# Tuning an antibody against the nucleoid-associated protein U27_04817

The starting design is an antibody Fv that sits across a loop of its target, the nucleoid-associated protein U27_04817 from Candidatus Moduliflexota. Its light chain also rests on a neighbouring helix.

Target sequence: MLKGLGGLGNLANMGNLMKQVQEVQAKLADIEEELAHQVVKGTAGGEMVTVEANGKQEILTVTIDPELLTPEELDMLQDMIVAATNQALEASRDLRVQRMSQLTGGLKIPGLI

Starting design: VH: QVQLQESGAELVRPGASVKLSCKASGYTFTDRSFNWVKQRPGQGLEWIGNIKTENDSMNYNQKFKDKATLTVDKSSNTAYIQLSSPTSEDSAVYYCTRIHVSSAYWGQGTTLTVSA VL: DIQLTQSPALMSASPGEKVTMTCSASSSKVPIYWYQQKPRSSPKPWIYLNKKLASGVPARFSGSGSGTSYSLTISSMEAEDAATYYCQQIFILPYTFGGGTKLELK

The predicted pose of the binder on its target:
């Protein structure tokens, strides 16, 4: 909202603000590509299940200890996969929040995160 | 067959850094972590953290993050815990352990005494 | 973090009595490991994944549990069963132990 605009001082302030917004927008594509190549992990049952994800919340790998591959351990295995996956996705979200905070100098911008 | 041999008992002055060791022998999976557990006299067990031999990946209990430093020597299959600035609250038995789905292997424990 | 609360902290039993101790978890569907510890000894694996007996554990021991409540049961107390029992979870980091149940021979 640009009410009360008067003189070159107000126009220069709005131009400076628009430049800052454009710089953030121009960097978003770089950040998205950076996040796509960063890996985070979630684990459950010690090292029995490990899930890797990238910073864009995409699951990359699931690693399962072969000792869990029996019929009697199926329910436990499923629970561990859920837990490890949720941990990896939480780490992915945290990574994005941290990277976006560095871009904005610590300001939380609604809808950007 | 798997054995975890911990270093001998230690008596240290407050503030004097100390490093305890745990050597694994026999057949072991190199992709498993060494875990460290603290037990104060007459008290329960606390997990300190772990370190994976293959890639030195570490996880710490937040309570011990500024107290303990975990390292591993892959060539000797030996894990270490270094305690910084020990106080009387650090007097305890320290266990190393490796955990599998259907078993766990525990060292004999190292007693650390921090003199008052 | 998953907190484990063991009860009772201390109990005693005569030979032949049934013994039951509990471990309550702050989250559901947590696989529980049980350890037996005698004085001046390291903990020994006793029960893994809620109900499976570790190697060498007598058949009088059993584990059960679902949801947030887990138990270790001795069908008939023997003198050698006097020890402290700990529950542990290694489901998610940080790994945690219960406070222990000390079982004494009466």
């Amino acid at each position: 909202m640009l009410k009360g605009l008067g003189g070159l001082g107000n126009l220069a302030n709005m131009g400076n603000l628009m430049k800052q917004v454009q710089e953030v927008q121009a960097k978003l594509a770089d950040i998205e590509e950076e996040l796509a190549h960063q890996v985070v992990k979630g684990t459950a049952g010690g090292e029995m299940v490990t899930v890797e994800a990238n910073g864009k919340q995409e699951i990359l790998t699931v690693t399962i200890d072969p000792e869990l591959l029996t019929p009697e351990e199926l329910d436990m295995l499923q629970d561990m996969i859920v837990a490890a996956t949720n941990q990896a996705l939480e780490a992915s979200r945290d990574l994005r929040v941290q990277r976006m905070s560095q871009l904005t100098g610590g300001l939380k911008i609604p809808g950007l995160i | 067959q798997v054995q975890l041999q911990e270093s001998g008992a230690e008596l240290v002055r407050p503030g004097a850094s100390v490093k305890l060791s745990c050597k694994a022998s026999g057949y072991t999976f190199t992709d498993r972590s060494f875990n460290w557990v603290k037990q104060r006299p007459g008290q329960g067990l606390e997990w300190i953290g772990n370190i994976k031999t293959e890639n030195d990946s570490m996880n710490y209990n937040q309570k011990f993050k500024d107290k303990a430093t975990l390292t591993v020597d892959k060539s000797s299959n030996t894990a270490y815990i270094q305690l910084s600035s020990p106080t009387s609250e650090d007097s305890a038995v320290y266990y190393c352990t490796r955990i599998h789905v259907s078993s766990a292997y525990w060292g004999q424990g190292t007693t650390l005494t921090v003199s008052a | 973090d998953i907190q484990l609360t063991q009860s009772p902290a201390l109990m005693s039993a005569s030979p032949g009595e049934k013994v039951t101790m509990t471990c309550s978890a702050s989250s559901s569907k947590v696989p529980i490991y049980w350890y037996q510890q005698k004085p001046r000894s390291s903990p020994k694996p006793w029960i893994y994944l809620n109900k499976k007996l570790a190697s060498g554990v007598p058949a009088r021991f059993s584990g059960s549990g679902s949801g947030t409540s887990y138990s270790l049961t001795i069908s008939s107390m023997e003198a050698e069963d006097a020890a402290t029992y700990y529950c542990q979870q290694i489901f998610i980091l940080p790994y945690t132990f219960g406070g222990g149940t000390k079982l004494e021979l009466k």

Every structure here, and every effect on binding, is a computer prediction rather than a measurement. Numbering runs sequentially along each chain. Antibody residues are marked heavy or light, and all others belong to the target.

At the loop, light Ile90 and light Phe91 make backbone hydrogen bonds to Gly45, heavy Ser33 hydrogen bonds to Glu47, and light Tyr33 and heavy Val101 lie against Met48. Light Pro31 and light Phe91 cover the helix from Met76 to Ala83. Salt bridges join heavy Arg32 to Asp65 and light Lys52 to Glu73.

Each design is built on the best so far, the reference, and compared with it.

## Asparagine in place of heavy Asp31, isoleucine in place of light Pro31

Of the two, the starting design and this variant, the better predicted binder is the variant, by far. Light Ile31, in CDR-L1, meets Met76 and Met80 as proline did, and nearby light Lys29 gains a salt bridge to Asp79. Heavy position 31 still only grazes Glu47, but no longer shares its charge. Better hydrophobic fit and less repulsion could both contribute. Both changes enter the reference.

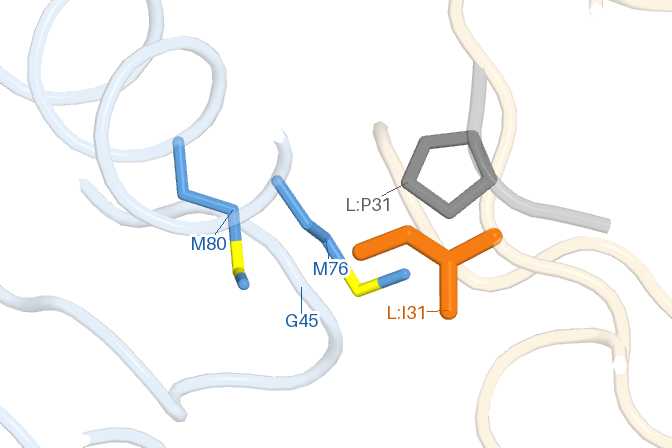
Isoleucine in place of light Pro31 near Met76 and Met80, with the old side chain gray, the new one orange and target residues blue. The close-ups each come from a single predicted structure, whose polar contacts are dashed; the text follows the consensus of the predictions, so the two can differ.

## Phenylalanine in place of heavy Val101, tyrosine in place of light Leu49, glutamine in place of light Tyr95

This trio is likely a large setback. In the reference, heavy Val101 nestles against Met48, Asp65 and Glu67, light Leu49 against Met48 and Met76, and light Tyr95 against Gly46. The variant cannot be placed reliably, so its contacts are unknown. Two new rings may crowd the area around Met48.

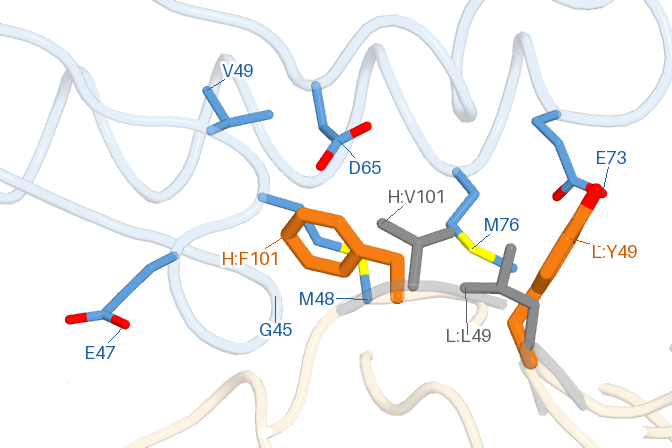
Phenylalanine in place of heavy Val101 and tyrosine in place of light Leu49, laid onto the earlier pose near Met48, Asp65 and Met76.

## Glycine in place of heavy Asn31, glutamine in place of heavy Val101, glycine in place of heavy Ser102

The prediction for these changes: a setback. In CDR-H3, glutamine gives up valine's packing, and glycine cannot make serine's side-chain hydrogen bond to Glu67. Heavy Gly31 loses touch with the target. Light Lys52 finds a salt bridge to Glu67, but light Tyr33 leaves Met48 and light Leu49 leaves Met76, suggesting a looser fit.

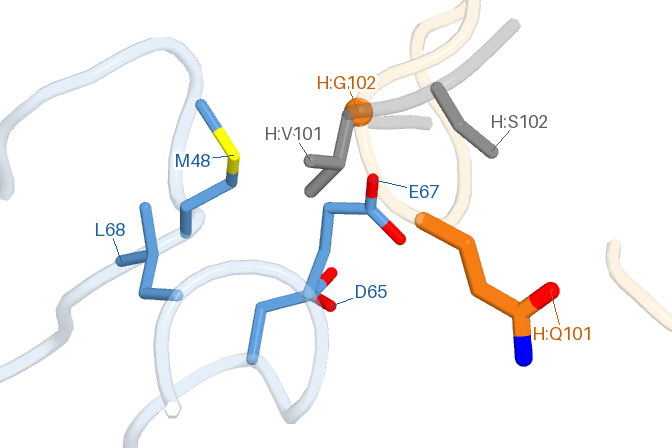
Glutamine in place of heavy Val101 and glycine in place of heavy Ser102, with Met48, Asp65 and Glu67.

## Isoleucine in place of heavy Ser102, isoleucine in place of light Asn50

Between the reference and this design, the predicted advantage lies heavily with the reference. Heavy Ile102 replaces a hydrogen bond to Glu67 with nonpolar contact, probably a poor match for a carboxylate. Light position 50, in CDR-L2, only skims Met76 either way. Light Leu49 also slips off Met48, and light Ile90 stops packing against Gly45.

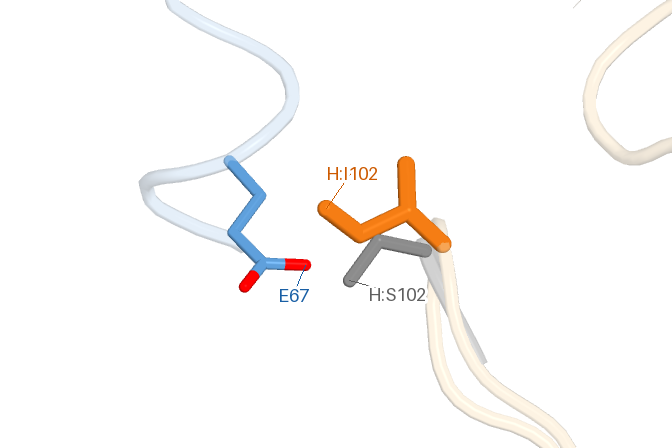
Isoleucine in place of heavy Ser102, beside Glu67.

## Valine in place of heavy Ser102, leucine in place of light Ile90, phenylalanine in place of light Ile92

This combination is likely a major step back. No dependable pose emerges to explain it. Valine removes the hydroxyl that bonded to Glu67, while the CDR-L3 changes alter a residue bonded to Gly45 and Gly46 and another at the fringe near Gln87. Any of them could be responsible.

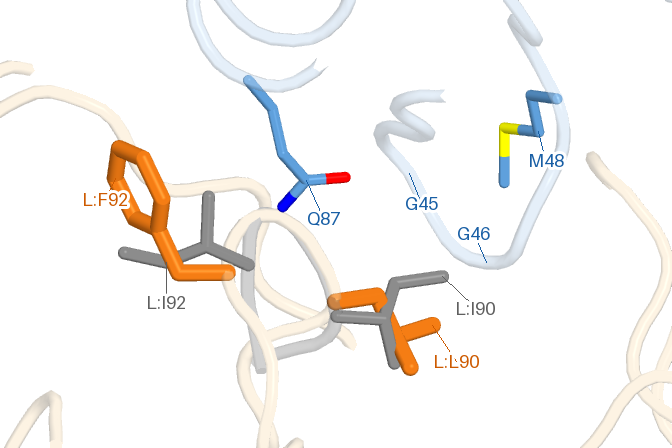
Leucine in place of light Ile90 and phenylalanine in place of light Ile92, with Gly45, Gly46 and Gln87.

## Lysine in place of heavy Ser102, glutamine in place of light Ile92

In summary, this pair is a predicted setback. Lysine lies against Glu67 without keeping serine's hydrogen bond or forming a salt bridge. Light Gln92 loses isoleucine's faint contact with Gln87. This design alone cannot show which loss matters.

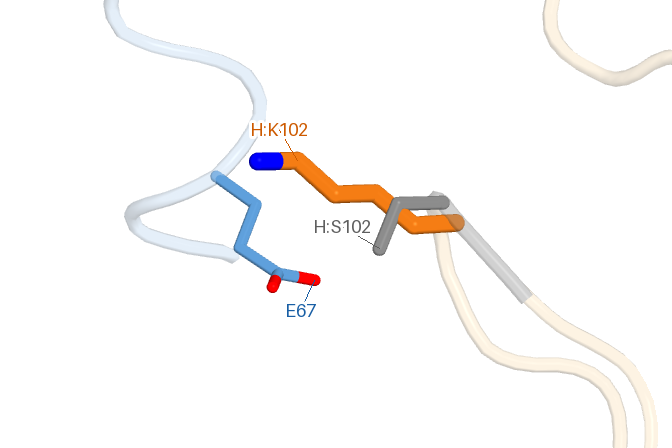
Lysine in place of heavy Ser102, next to Glu67.

## Asparagine in place of heavy Lys52, lysine in place of heavy Ser102

Of the reference and this design, the new design is expected to bind better. Heavy Lys52, in CDR-H2, sat close to the like-charged Lys41. Asparagine removes that pairing and hydrogen bonds to Glu47, while light Leu49 adds contacts with Leu68 and Glu73.

Heavy Lys102 rests on Glu67 just as in the previous design, which points to asparagine as the likelier source of the gain. Both changes carry forward.

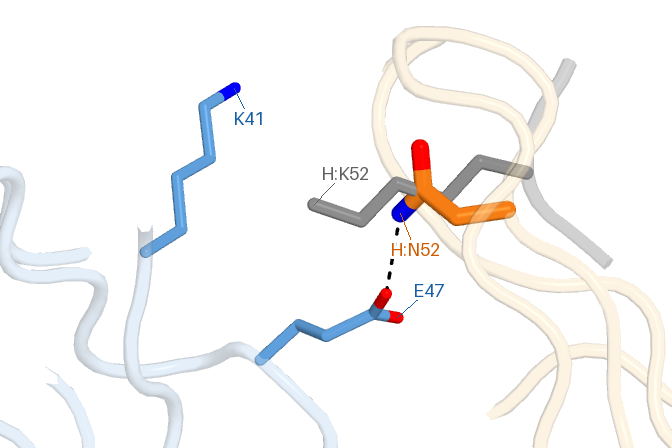
Asparagine in place of heavy Lys52, with Lys41 and Glu47.

## Glutamate in place of heavy Lys102, glycine in place of light Tyr95

These changes are likely a setback. Glutamate puts a negative charge beside Glu67, and glycine removes the CDR-L3 ring that covered Gly46. Packing also disappears between light Leu49 and Leu68, and between light Ile90 and Gly45. Repulsion and lost surface are both plausible costs.

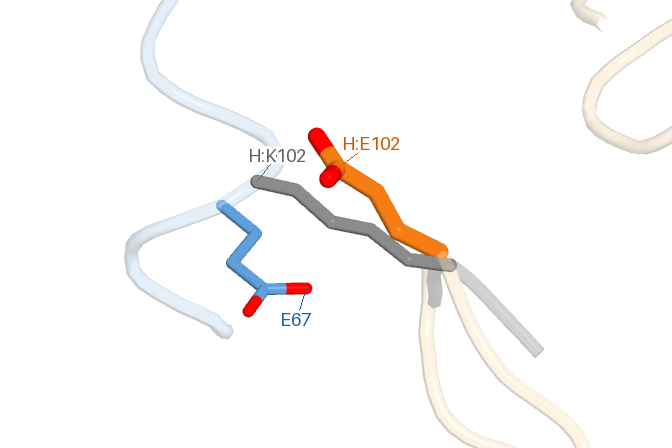
Glutamate in place of heavy Lys102, beside Glu67.

## Tyrosine in place of heavy Ser33, serine in place of heavy Val101

The computed verdict on this pair: a large setback. Tyrosine, in CDR-H1, spreads over Lys41, Thr43 and Glu47, keeping the backbone bond to Glu47 but losing serine's side-chain bond. Heavy Ser101 still touches Met48 and now hydrogen bonds to Asp65.

New contacts appear elsewhere, including light-chain bonds to Glu67. They apparently cannot compensate as heavy Arg32 parts from Asp65, heavy Asn52 from Glu47, and light Tyr33 from Met48.

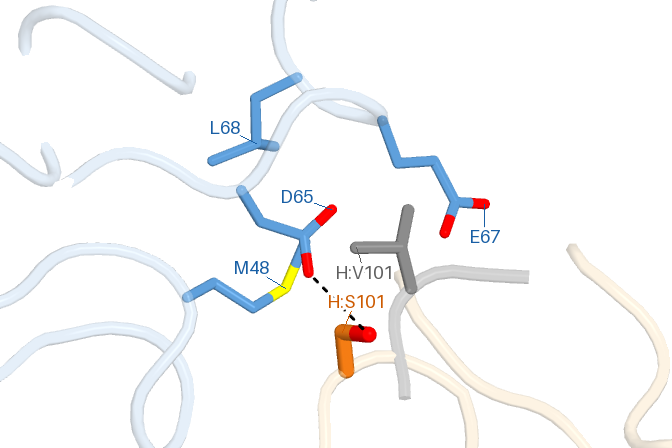
Serine in place of heavy Val101, among Met48, Asp65, Glu67 and Leu68.

## Aspartate in place of heavy Asn55, threonine in place of heavy His100, phenylalanine in place of light Tyr95

Set against the reference, this design is the better predicted binder. Heavy Asp55 turns a glancing CDR-H2 contact with Lys41 into a salt bridge, and heavy Ser57 adds a hydrogen bond to that lysine. Heavy position 100 still only brushes Met48, and light Phe95 keeps a ring on Gly46, though light Ile90 no longer packs against Gly45. Pairing with Lys41 is the most visible explanation, but it is not tested alone. All three changes join the reference.

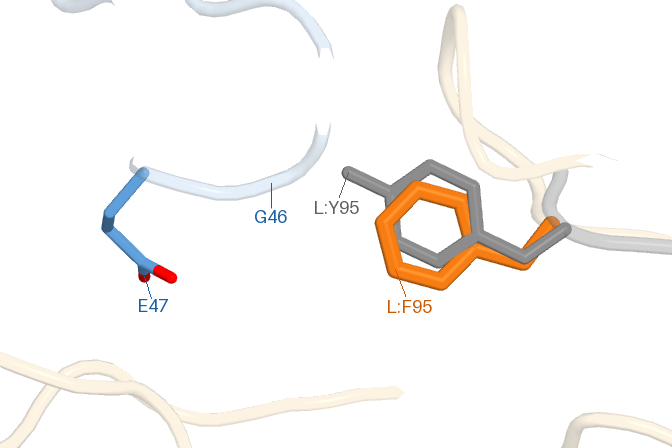
Phenylalanine in place of light Tyr95, near Gly46 and Glu47.

## Methionine in place of light Leu49, arginine in place of light Phe91

This pair is likely a step down. Methionine retains Met76 and reaches Met80, but abandons Met48, Leu68 and Glu73. Arginine keeps the backbone bond to Gly45 and contact with Ala83, yet loses Asp79 and Met80 and forms no salt bridge. Light Tyr33 also leaves Met48. Thinner hydrophobic packing is a reasonable explanation.

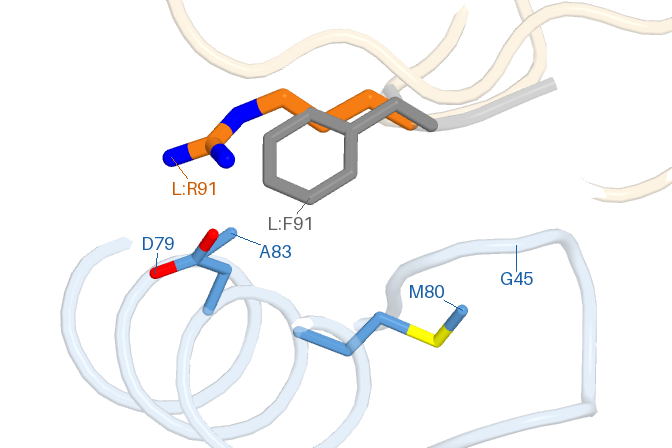
Arginine in place of light Phe91, with Gly45, Asp79, Met80 and Ala83.

## Arginine in place of light Tyr33, phenylalanine in place of light Ile90

The forecast for these changes: a setback. Arginine hardly reaches Met48, where the CDR-L1 tyrosine offered a flat ring. Phenylalanine presses against Gly45, Gly46 and Met48, but the backbone bond to Gly45 is gone. Extra bulk does not seem to repay those losses.

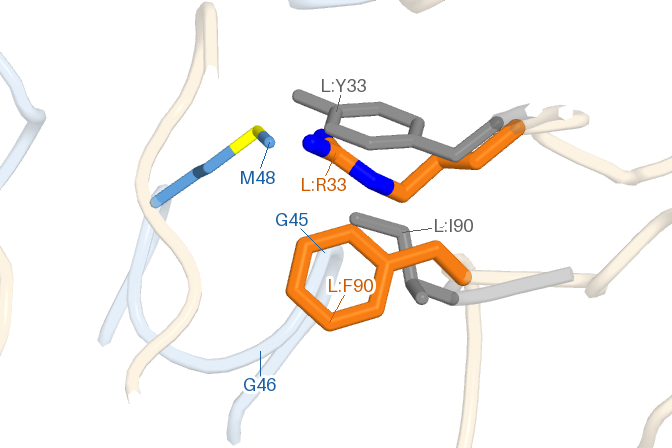
Arginine in place of light Tyr33 and phenylalanine in place of light Ile90, around Gly45, Gly46 and Met48.

## Tryptophan in place of light Phe91, methionine in place of light Phe95

Of the two designs, the reference remains the better predicted binder. Tryptophan preserves phenylalanine's contacts with Gly45 and the helix, and light Ile90 regains packing against Gly45. Methionine, however, scarcely touches Gly46. A flat ring may suit that exposed backbone better, although a cost from tryptophan's size cannot be excluded.

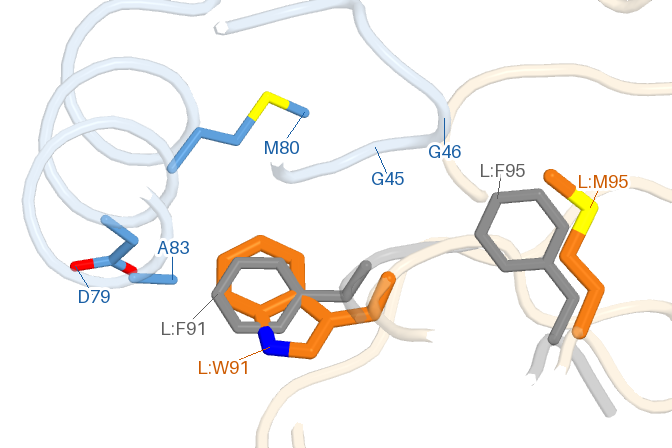
Tryptophan in place of light Phe91 and methionine in place of light Phe95, with Gly45, Gly46, Asp79, Met80 and Ala83.

## Methionine in place of light Asn50, histidine in place of light Phe91

These changes are likely a setback. Light position 50 stays marginal beside Met76. The smaller, more polar histidine holds Gly45, Asp79 and Met80 but misses Ala83. The fit seems to loosen more widely, since light Tyr33 and light Leu49 lose Met48, and light Phe95 loses Gly46.

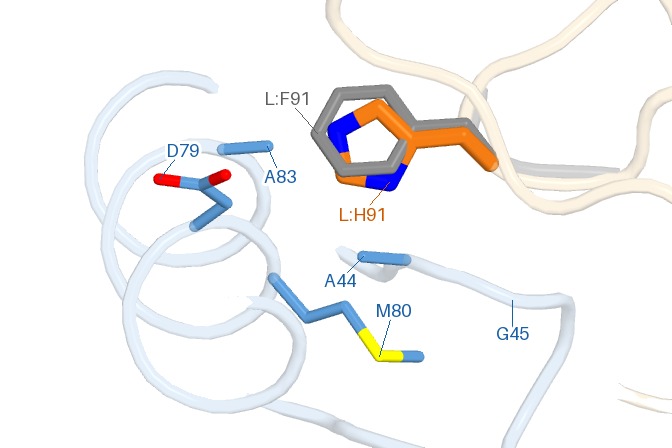
Histidine in place of light Phe91, with Gly45, Asp79, Met80 and Ala83.

## Aspartate in place of heavy Asn52, tyrosine in place of heavy Thr100

In summary, this pair is predicted to be neutral. Aspartate gains a salt bridge to Lys41 but trades the hydrogen bond to Glu47 for a like-charge encounter, effects that may cancel. Tyrosine engages Met48 as faintly as threonine did. The reference stays.

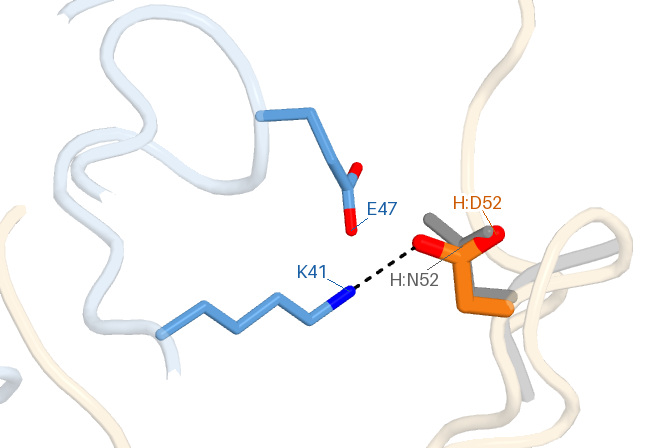
Aspartate in place of heavy Asn52, with Lys41 and Glu47.

## Aspartate in place of heavy Asn52, asparagine in place of light Ile90

Between this design and the reference, the prediction favors the reference. Heavy Asp52 makes the same trade as before, so suspicion falls on light Asn90, though heavy position 100 also differs between these two variants. Asparagine actually adds a backbone bond to Gly46 and packs against Gly45, so its own contacts do not explain the drop. Elsewhere, heavy Arg32 gains a backbone bond to Glu47 but nears the like-charged Lys41, and light Leu49 loses Glu73.

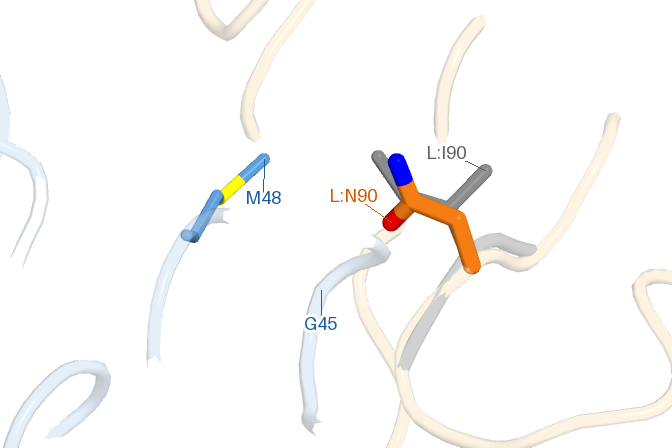
Asparagine in place of light Ile90, near Gly45 and Met48.

## The resulting antibody

The best design overall carries heavy Asn31, Asn52, Asp55, Thr100 and Lys102, along with light Ile31 and Phe95. It is predicted to bind far better than the starting design, with a confidently modelled interface.

Final design: VH: QVQLQESGAELVRPGASVKLSCKASGYTFTNRSFNWVKQRPGQGLEWIGNINTEDDSMNYNQKFKDKATLTVDKSSNTAYIQLSSPTSEDSAVYYCTRITVKSAYWGQGTTLTVSA VL: DIQLTQSPALMSASPGEKVTMTCSASSSKVIIYWYQQKPRSSPKPWIYLNKKLASGVPARFSGSGSGTSYSLTISSMEAEDAATYYCQQIFILPFTFGGGTKLELK

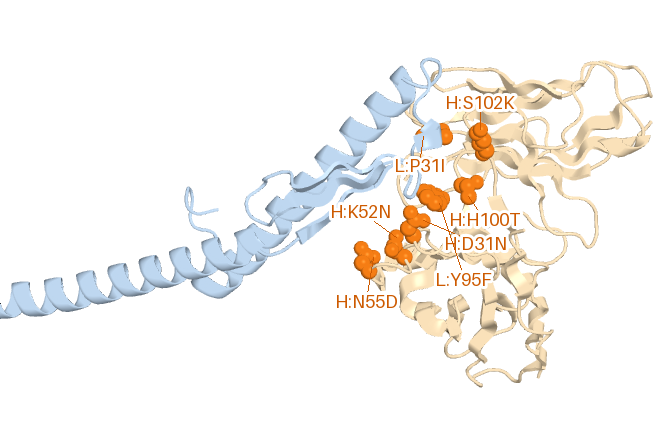
The whole final complex, with the target pale blue, the antibody pale orange and side chains that differ from the start as orange spheres.

## What this target wants

The predictions favor hydrophobic cover over Met48, Met76 and Met80: compact aliphatic side chains at heavy 101, light 31 and light 49, and aromatic rings at light 33 and light 91. On the glycine loop, they favor backbone bonds from light Ile90 and light Phe91 to Gly45, with a ring at light 95 over Gly46.

Around that core, they favor small, neutral hydrogen bonders at heavy 33 and heavy 52 for Glu47, and an acid at heavy 55 for Lys41. Heavy Arg32, light Lys29 and light Lys52 supply positive partners for Asp65, Asp79 and the Glu72–Glu73 pair.

Because the changes come in groups, the warnings are inferences. The predictions discourage positive charge facing Lys41, acidic or branched hydrophobic side chains at heavy 102 beside Glu67, and polar replacements or extra bulk among the residues that cover the methionines.